The target was a phosphatase from Bacillales, or possibly one domain of it, with this sequence: MNIYFICTGNTCRSPMAEAILQNKKLDGVQVKSAGIYALEGGEISENAKAVIEQEQIPYYHITSQVKQEDIEWADLILTMTLAHKNMILHSFPNTQGKTFTLKEYVVPFSSKDVSDPFGGDLTTYKQTYLELNRLIDELVMKISGGSFE

Its binding site consisted mostly of loops, with a stretch of helix alongside. The starting design was an 83-residue minibinder: MNILELIGRMSPEAKREFQRMKRRMVDAMKRHRRSGELGKHDDEIRRLARRLARRFARRYGFSARAARIFEEVLLHIYFGPSQ

Predicted structure:
């Protein structure tokens, strides 16, 4: 299963989500992340890097622009916000069946957006990490066949 | 119309130039952050982003509307609160 996380710049939220899920080391699961306004070949934010290191997750990331080949590669596209989802669906309408916000995919009837830590300190980035970690735990249960029925 | 649609219309050469324009914004932001000069170059950066976007659109046959979208991407990369 190929999972594609999308945020704005691919420097904060989507790399943290990728790092968390990749570190689960799930058999048959591949993870990528990208940004809608990303520089191809740039660096993750220092605060996001610091939080990932503090959580002892080995992770290396080069920022990536959303591109057609990765959209096609993905079995599941998970955006950080409703605005991101809507931009993907507008440009790639054939992905309607595989494009969701992360929150709506795992927590029905909740807010659809993951908090943006930009402009905040390390504590703000840690709060976003903890939110993503909870959501990714639910995602793992859902994609691994963790039925509640 | 959004940036993802416009990127899909770019030749490989146009994509490389657009990446160079984005890198110029990142490098300027990092330089100004390192020197404690964030906020001191805003007008210069806005003029640069506009000039780069308009030149790019003319060179590769994009509309004035597309040029404004390219400019918005460059400004977002430098001032980028939503990354």
């Amino acid at each position: 299963m190929n999972i594609y996380f999308i945020c704005t710049g691919n420097t904060c939220r989507s790399p943290m989500a990728e790092a968390i899920l990749q570190n689960k080391k799930l058999d048959g699961v591949q993870v990528k992340s990208a940004g809608i306004y990303a520089l191809e070949g740039g660096e993750i934010s220092e605060n996001a890097k610091a939080v990932i290191e503090q959580e002892q997750i080995p992770y290396y990331h080069i920022t990536s622009q959303v591109k057609q080949e990765d959209i096609e590669w993905a079995d599941l596209i998970l955006t950080m916000t409703l605005a991101h989802k809507n931009m993907i669906l507008h440009s790639f309408p054939n992905t309607q069946g595989k494009t969701f916000t992360l929150k709506e995919y795992v927590v029905p009837f909740s807010s659809k957006d993951v908090s943006d830590p930009f402009g905040g300190d390390l504590t703000t980035y840690k709060q976003t990490y903890l939110e993503l970690n909870r959501l990714i735990d639910e995602l793992v249960m859902k994609i691994s066949g963790g039925s509640f029925e | 119309m959004n940036i993802l649609e416009l990127i899909g219309r770019m030749s490989p050469e146009a994509k490389r130039e657009f990446q160079r324009m984005k890198r110029r914004m990142v490098d300027a932001m990092k330089r100004h952050r390192r020197s404690g000069e964030l906020g001191k170059h805003d007008d210069e950066i806005r003029r640069l982003a506009r000039r780069l976007a308009r030149r790019f659109a003319r060179r590769y046959g994009f509309s004035a509307r597309a040029a404004r979208i390219f400019e918005e991407v460059l400004l977002h990369i430098y001032f980028g609160p939503s990354q």

All structures and binding outcomes described here were predicted by a model, not measured.

In the starting complex, the binder's N-terminus and first helix lay against target residues I36, Y37, Q65 and V66 and the helical residues M87, H90 and S91. Its second helix followed the target loop from A38 to E43, its fourth helix met target T8 and Y37, and its tail reached toward target G9 and F118. Each candidate was made from the incumbent, the best design so far, and its mutations were carried forward only if it was predicted to be better.

The first candidate, I3L with R23V, was a predicted regression from the starting design. In the binder's first helix, leucine rested on target Y37 as isoleucine had. In the second helix, the short valine hardly reached target L39, against which arginine had packed, and binder E5 also lost its packing on target S91. Reduced packing may explain the result, but neither mutation was tested alone.

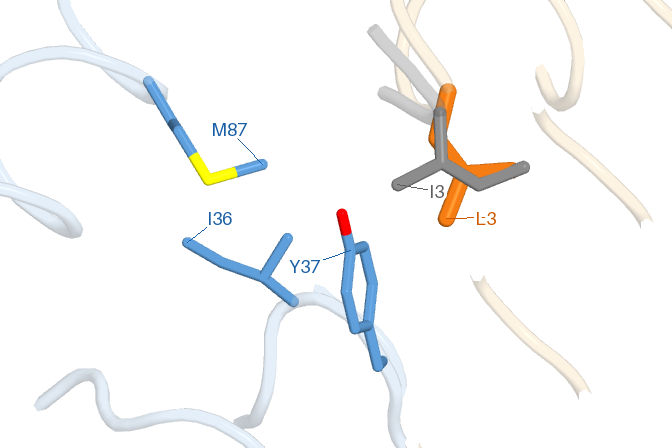
I3L is shown with the old side chain in gray, the new one in orange, and target I36, Y37 and M87 in blue. Each close-up shows one of several predicted models, with close polar atoms joined by dashes; some don't hold up in repeat predictions, and the text doesn't count them.

In the K22S and S82Y variant, predicted binding was far weaker than in the incumbent. K22, in the binder's second helix, had lain against target L39 while hydrogen bonding to Q65 and the backbone of A38. Serine kept only a glancing contact with L39. In the tail, S82Y gave up a backbone hydrogen bond to target T8. Losing a lysine that bridged two target loops seemed the likelier cause, though either mutation could have contributed.

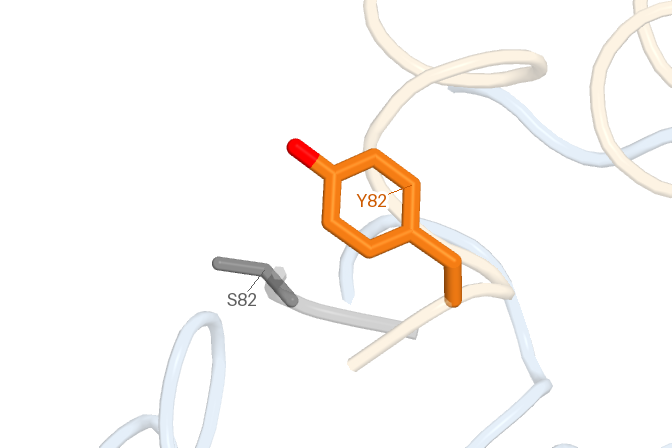
S82Y is shown with the old binder laid onto the new pose and no target residue close enough to draw.

Under I77Q, the modelled interface became stronger, and this candidate became the incumbent. Isoleucine in the binder's fourth helix had only grazed target Y37, whereas glutamine hydrogen bonded to its backbone. Binder E72 gained a hydrogen bond to Y37 as well. Loops often leave backbone groups without partners, which probably made an amide more useful here than a hydrocarbon.

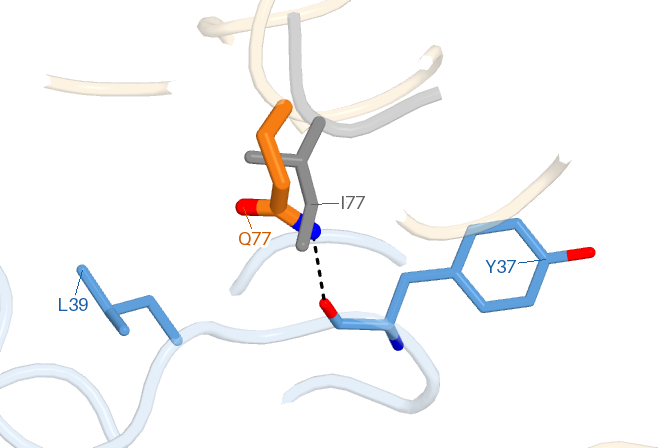
I77Q is shown with target Y37 and L39.

Relative to the incumbent, E5D with S82D strengthened the predicted association, and both mutations were kept. Binder E5 had hydrogen bonded to target H90 and packed against S91. Aspartate, one carbon shorter, hydrogen bonded to both, suggesting a better fit to the target helix. Binder S82 had no stable contact by then, while D82 met target S45 and hydrogen bonded to Y125. The gain could have come from either end of the binder.

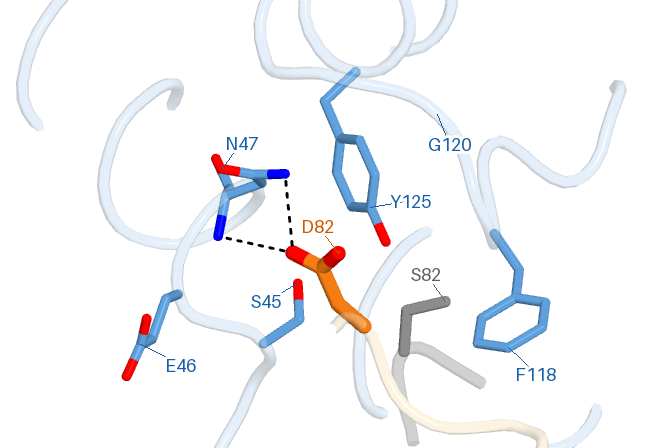
S82D is shown with target residues including S45, F118 and Y125, with the old binder laid onto the new pose.

Q19N with H76Y was a computed improvement and became the new incumbent. In the binder's second helix, asparagine preserved glutamine's packing on target E40 and the hydrogen bond to its backbone. In the fourth helix, tyrosine kept histidine's contacts with target T8 and Y37 and added G9. Elsewhere, binder L4 gained target F92, while binder D82 lost its bond to Y125. The larger ring may have covered the loops better, but its share of the gain was not isolated.

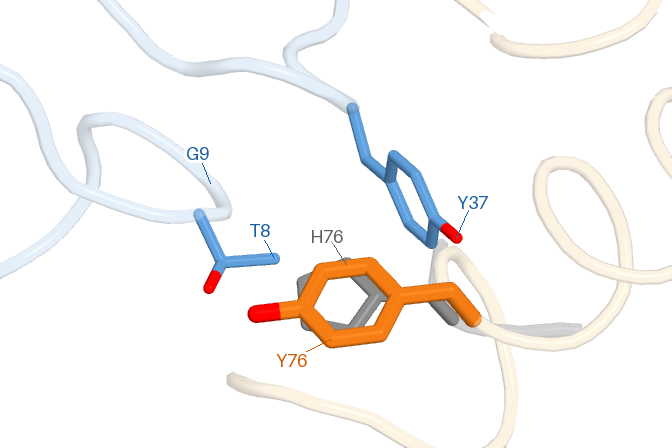
H76Y is shown with target T8, G9 and Y37.

In the M1L and N2I variant, binding was predicted to be about as strong as in the incumbent, which stayed in place. Leucine lost methionine's faint contact with target H90. Binder N2 had hydrogen bonded to target S91 and the backbone of M87, whereas isoleucine simply packed against M87 and H90. Binder L4 also lost target F92. Nonpolar packing may have offset the missing bonds.

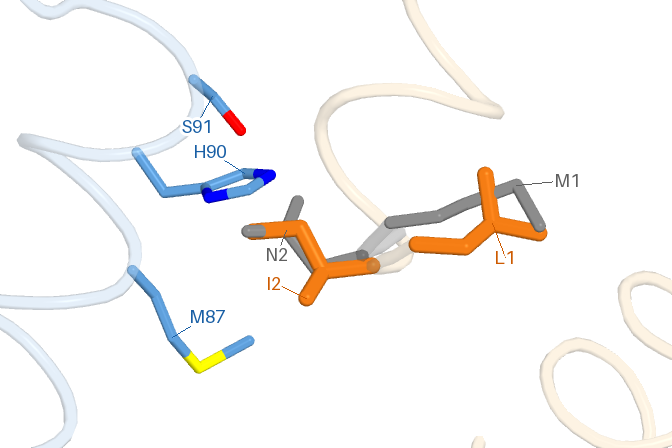
N2I and M1L are shown with target M87, H90 and S91.

Under P81E, the computed interface became neither stronger nor weaker. Proline in the binder's tail had rested on target F118, while glutamate only brushed G9, T11 and F118. The proline contact apparently contributed little.

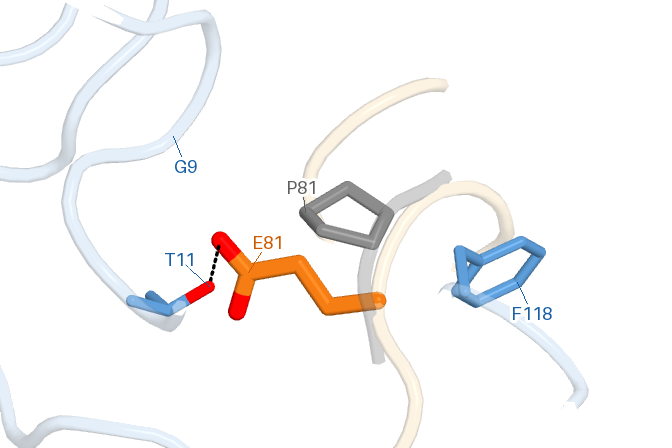
P81E is shown with target G9, T11 and F118.

Relative to the incumbent, P81L with Q83V left the predicted association about the same. Binder P81 had packed against target F118 and Q83 had grazed it, but neither replacement held a lasting contact. This again suggested that the tail carried little of the binding.

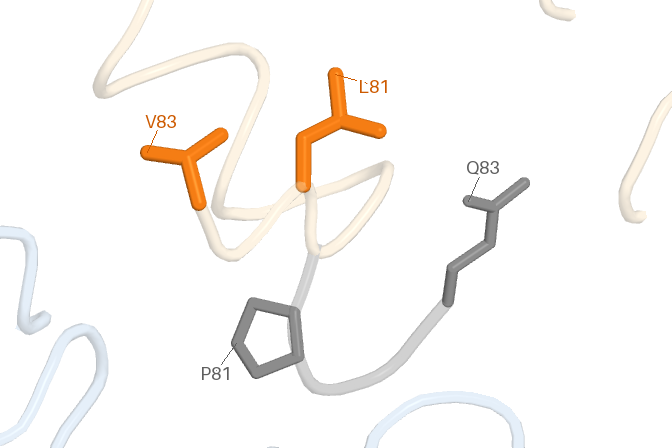
P81L and Q83V are shown with the old binder laid onto the new pose and no target residue near enough to draw.

F79W with D82V brought no appreciable change in predicted binding. In the binder's fourth helix, tryptophan only skimmed target F118, as phenylalanine had. Binder D82 had no steady partner in the incumbent, and valine made just a faint contact with F118. Extra hydrophobic surface probably offered little when it was not buried against the target.

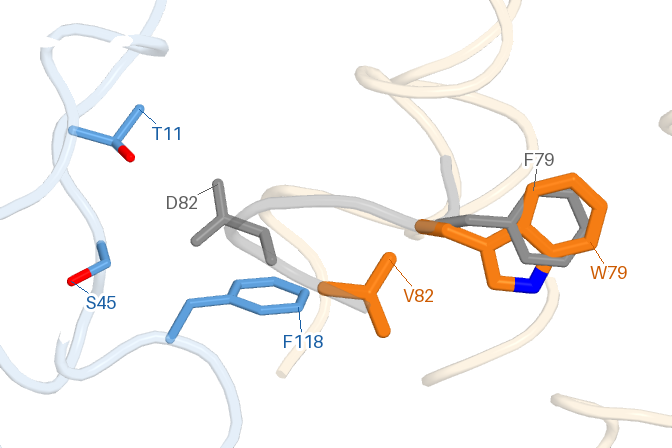
F79W and D82V are shown with target T11, S45 and F118.

In the R23S variant, modelled binding roughly matched that of the incumbent. Binder R23 had packed against target L39 and hydrogen bonded to the backbone of G41, while serine scarcely reached L39. Those contacts looked dispensable, so shortening this side chain was not enough to explain the earlier I3L and R23V result. I3L, or valine's poor fit to a helix, may have mattered there.

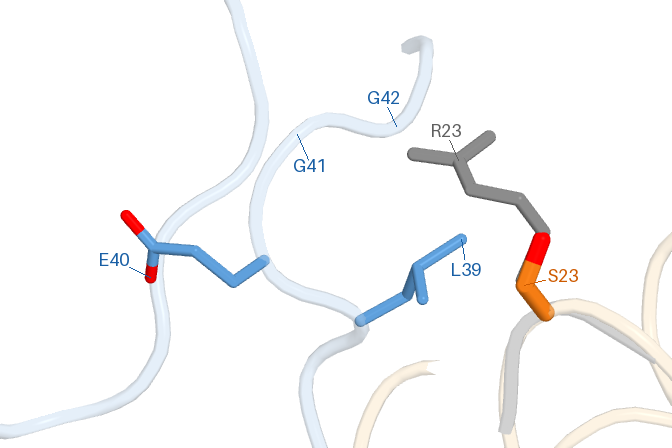
R23S is shown with target L39, E40, G41 and G42.

Under S35A, the predicted strength of the interface stayed about level. Neither serine nor alanine at this position in the binder's second helix made a stable contact with the target, so there was little to gain or lose directly.

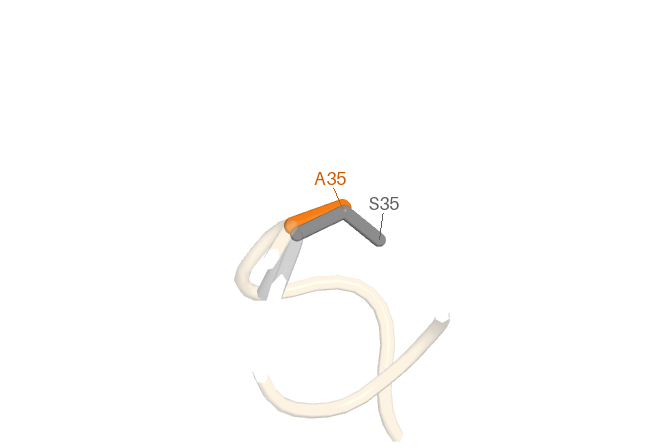
S35A is shown with no target residue close enough to draw.

Compared with the incumbent, F79K did not noticeably alter the computed association. Lysine, like phenylalanine, made only marginal contact with target F118. Tolerance of both aromatic and charged side chains suggested that binder position 79 lay at the fringe of the interface.

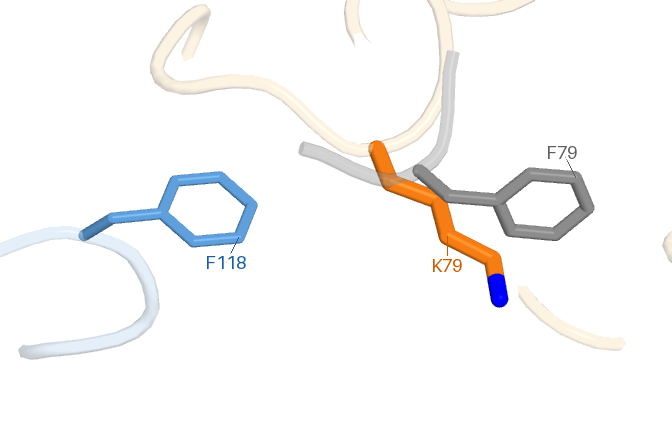
F79K is shown with target F118.

N19Q with K22M was a large predicted regression. Glutamine at binder position 19 kept the same contacts with target E40. Methionine still packed against target L39 but lacked lysine's hydrogen bonds to Q65 and the backbone of A38. Binder L4 also lost target F92, and binder R23 its bond to G41. Both candidates that replaced K22 had fared far worse, which pointed to its amino group as important, although each carried a second mutation.

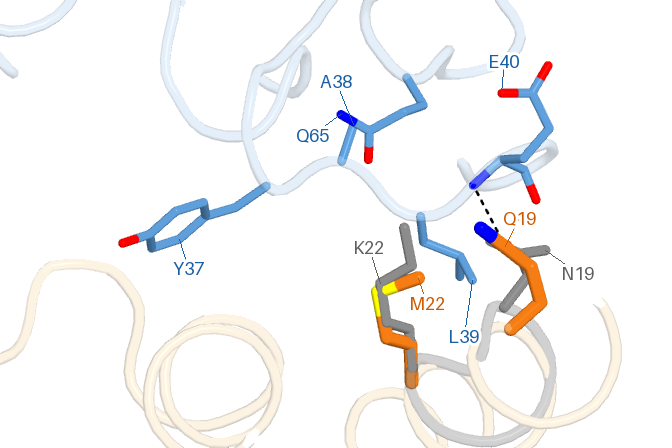
K22M and N19Q are shown with target Y37, A38, L39, E40 and Q65.

In the L4E variant, predicted binding was weaker than in the incumbent. Leucine in the binder's first helix had nestled among target I36, V66, I88, S91 and F92. Glutamate kept only V66 from that group and added a hydrogen bond to Q65, while binder D82 regained target S45. The new contacts probably could not repay the cost of putting a charge on a mostly hydrophobic patch.

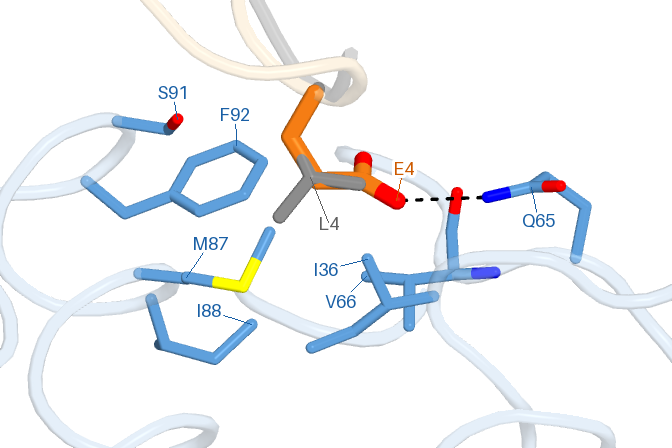
L4E is shown with target residues including I36, Q65, V66, I88 and F92.

Under N19H and R23E, the modelled interface became weaker. Histidine kept the hydrogen bond to the backbone of target E40 but shifted its packing to L39. Glutamate stayed against target L39 without arginine's bond to G41, and binder L4 lost target I88 and F92. Since R23S had shed the G41 bond without evident cost, likelier causes were the ring at position 19 or a negative charge near target E40 and E43.

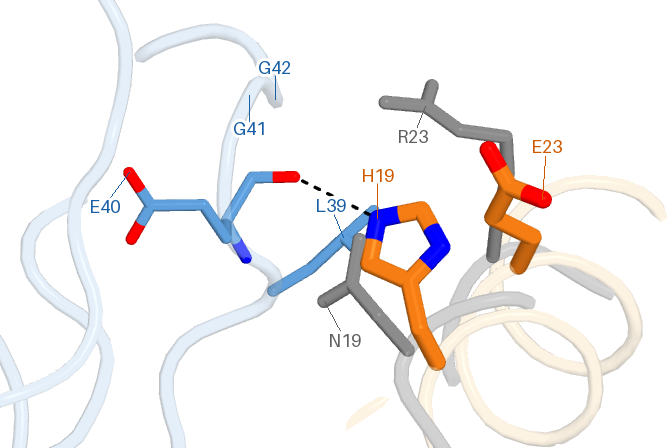
N19H and R23E are shown with target L39, E40, G41 and G42.

Relative to the incumbent, N19Y weakened the predicted association. Tyrosine leaned on target L39 and gave up both the packing and the backbone hydrogen bond at E40. Binder K22 lost its packing on L39, and binder L4 again lost target I88 and F92. As both histidine and tyrosine came with this loss at L4, a ring at position 19 may have shifted how the whole binder sat.

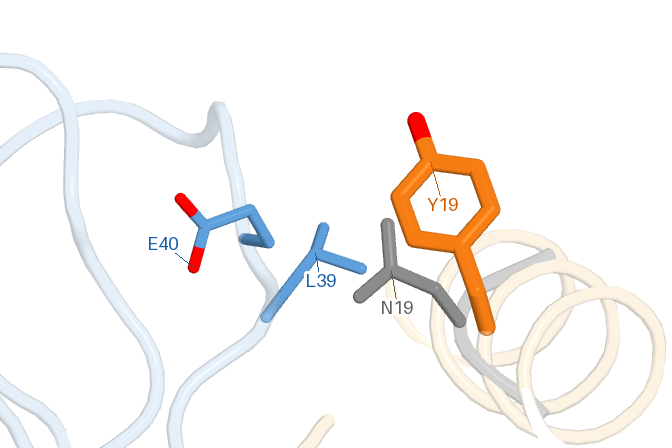
N19Y is shown with target L39 and E40.

Q77H amounted to no real change in computed binding. Histidine preserved the hydrogen bond to the backbone of target Y37 and added packing on A38 and L39. Meanwhile, binder R23 lost its bond to target G41 and binder V26 its contact with L39. The bond to Y37, which glutamine and histidine made and isoleucine could not, seemed to be what counted.

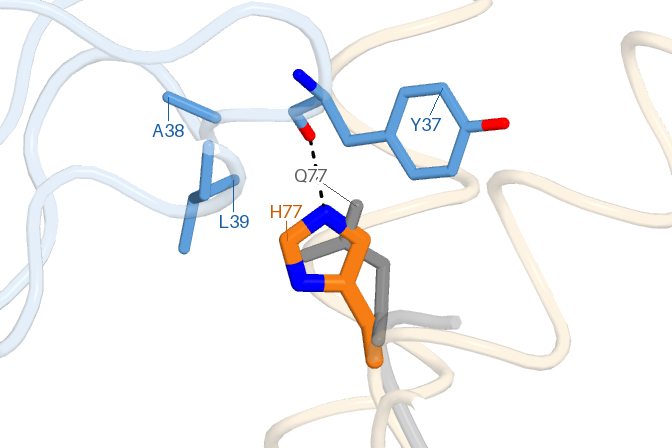
Q77H is shown with target Y37, A38 and L39.

In the I7R and F56L variant, expected binding was about equal to that of the incumbent. Arginine in the binder's first helix lay against target Q65 as isoleucine had, perhaps using the nonpolar part of its side chain. Position 56, in the third helix, had no regular contact with the target before or after.

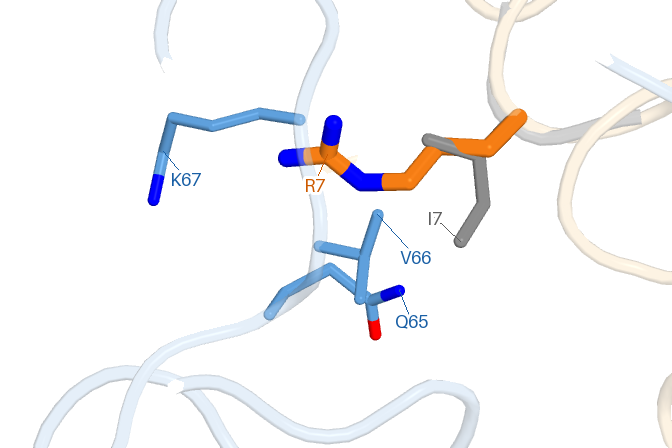
I7R is shown with target Q65, V66 and K67.

Under L4E and V26F, the predicted interface became weaker. Glutamate hydrogen bonded to target Q65 and touched V66 and F92, but lost leucine's contacts with I36, I88 and S91. In the binder's second helix, phenylalanine packed against target L39 as valine had. L4E had been a setback alone, so it probably caused this one too, and the larger side chain at position 26 did not rescue it.

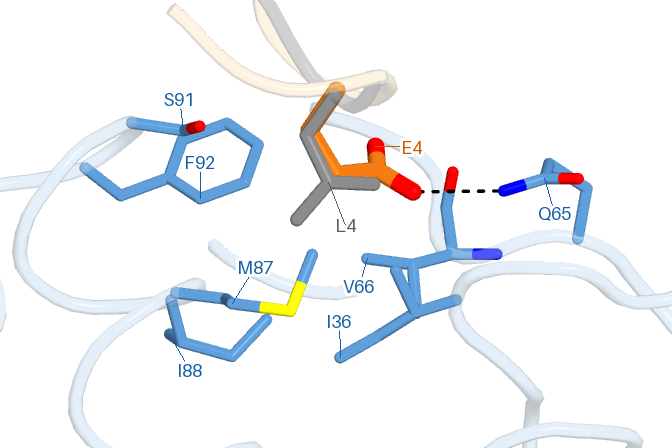
L4E is shown with target residues including I36, Q65, V66, S91 and F92.

The best design overall carried E5D, Q19N, H76Y, I77Q and S82D. It was predicted to bind far better than the starting design, and its interface was modelled with confidence. Its sequence was: MNILDLIGRMSPEAKREFNRMKRRMVDAMKRHRRSGELGKHDDEIRRLARRLARRFARRYGFSARAARIFEEVLLYQYFGPDQ

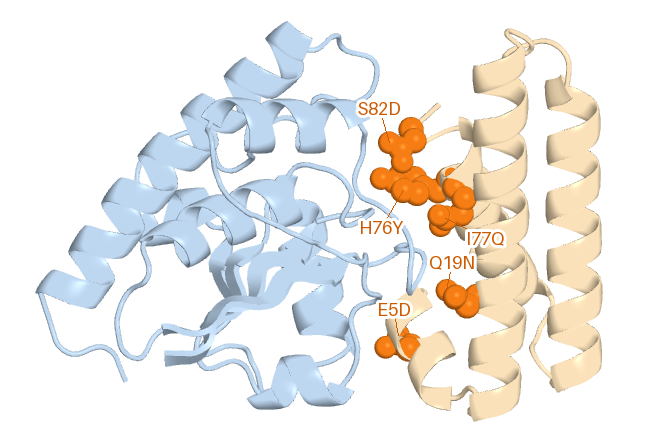
The whole final complex is shown with the target in pale blue, the binder in pale orange, and the side chains that differ from the start as orange spheres.

Taken together, the predictions favored a binder with one hydrophobic anchor and several hydrogen bonds to the backbone of the target's loop from Y37 to E40. The anchor was binder L4, set among target I36, V66, I88 and F92. The bonds came from a lysine at binder position 22 bridging target A38 and Q65, an amide at position 19 reaching target E40, and glutamine or histidine at position 77 reaching target Y37. Binder D5, facing target H90 and S91, and binder Y76, covering target T8, G9 and Y37, were also favored, although each arrived with another mutation.

Binder positions 1, 2, 7, 35, 56, 79 and 81 to 83 accepted substitutions with little predicted effect, and position 23 accepted serine. The predictions argued against a negative charge at position 4, a ring at position 19, possibly an acidic residue at position 23, and most strongly against candidates that gave up the lysine at position 22.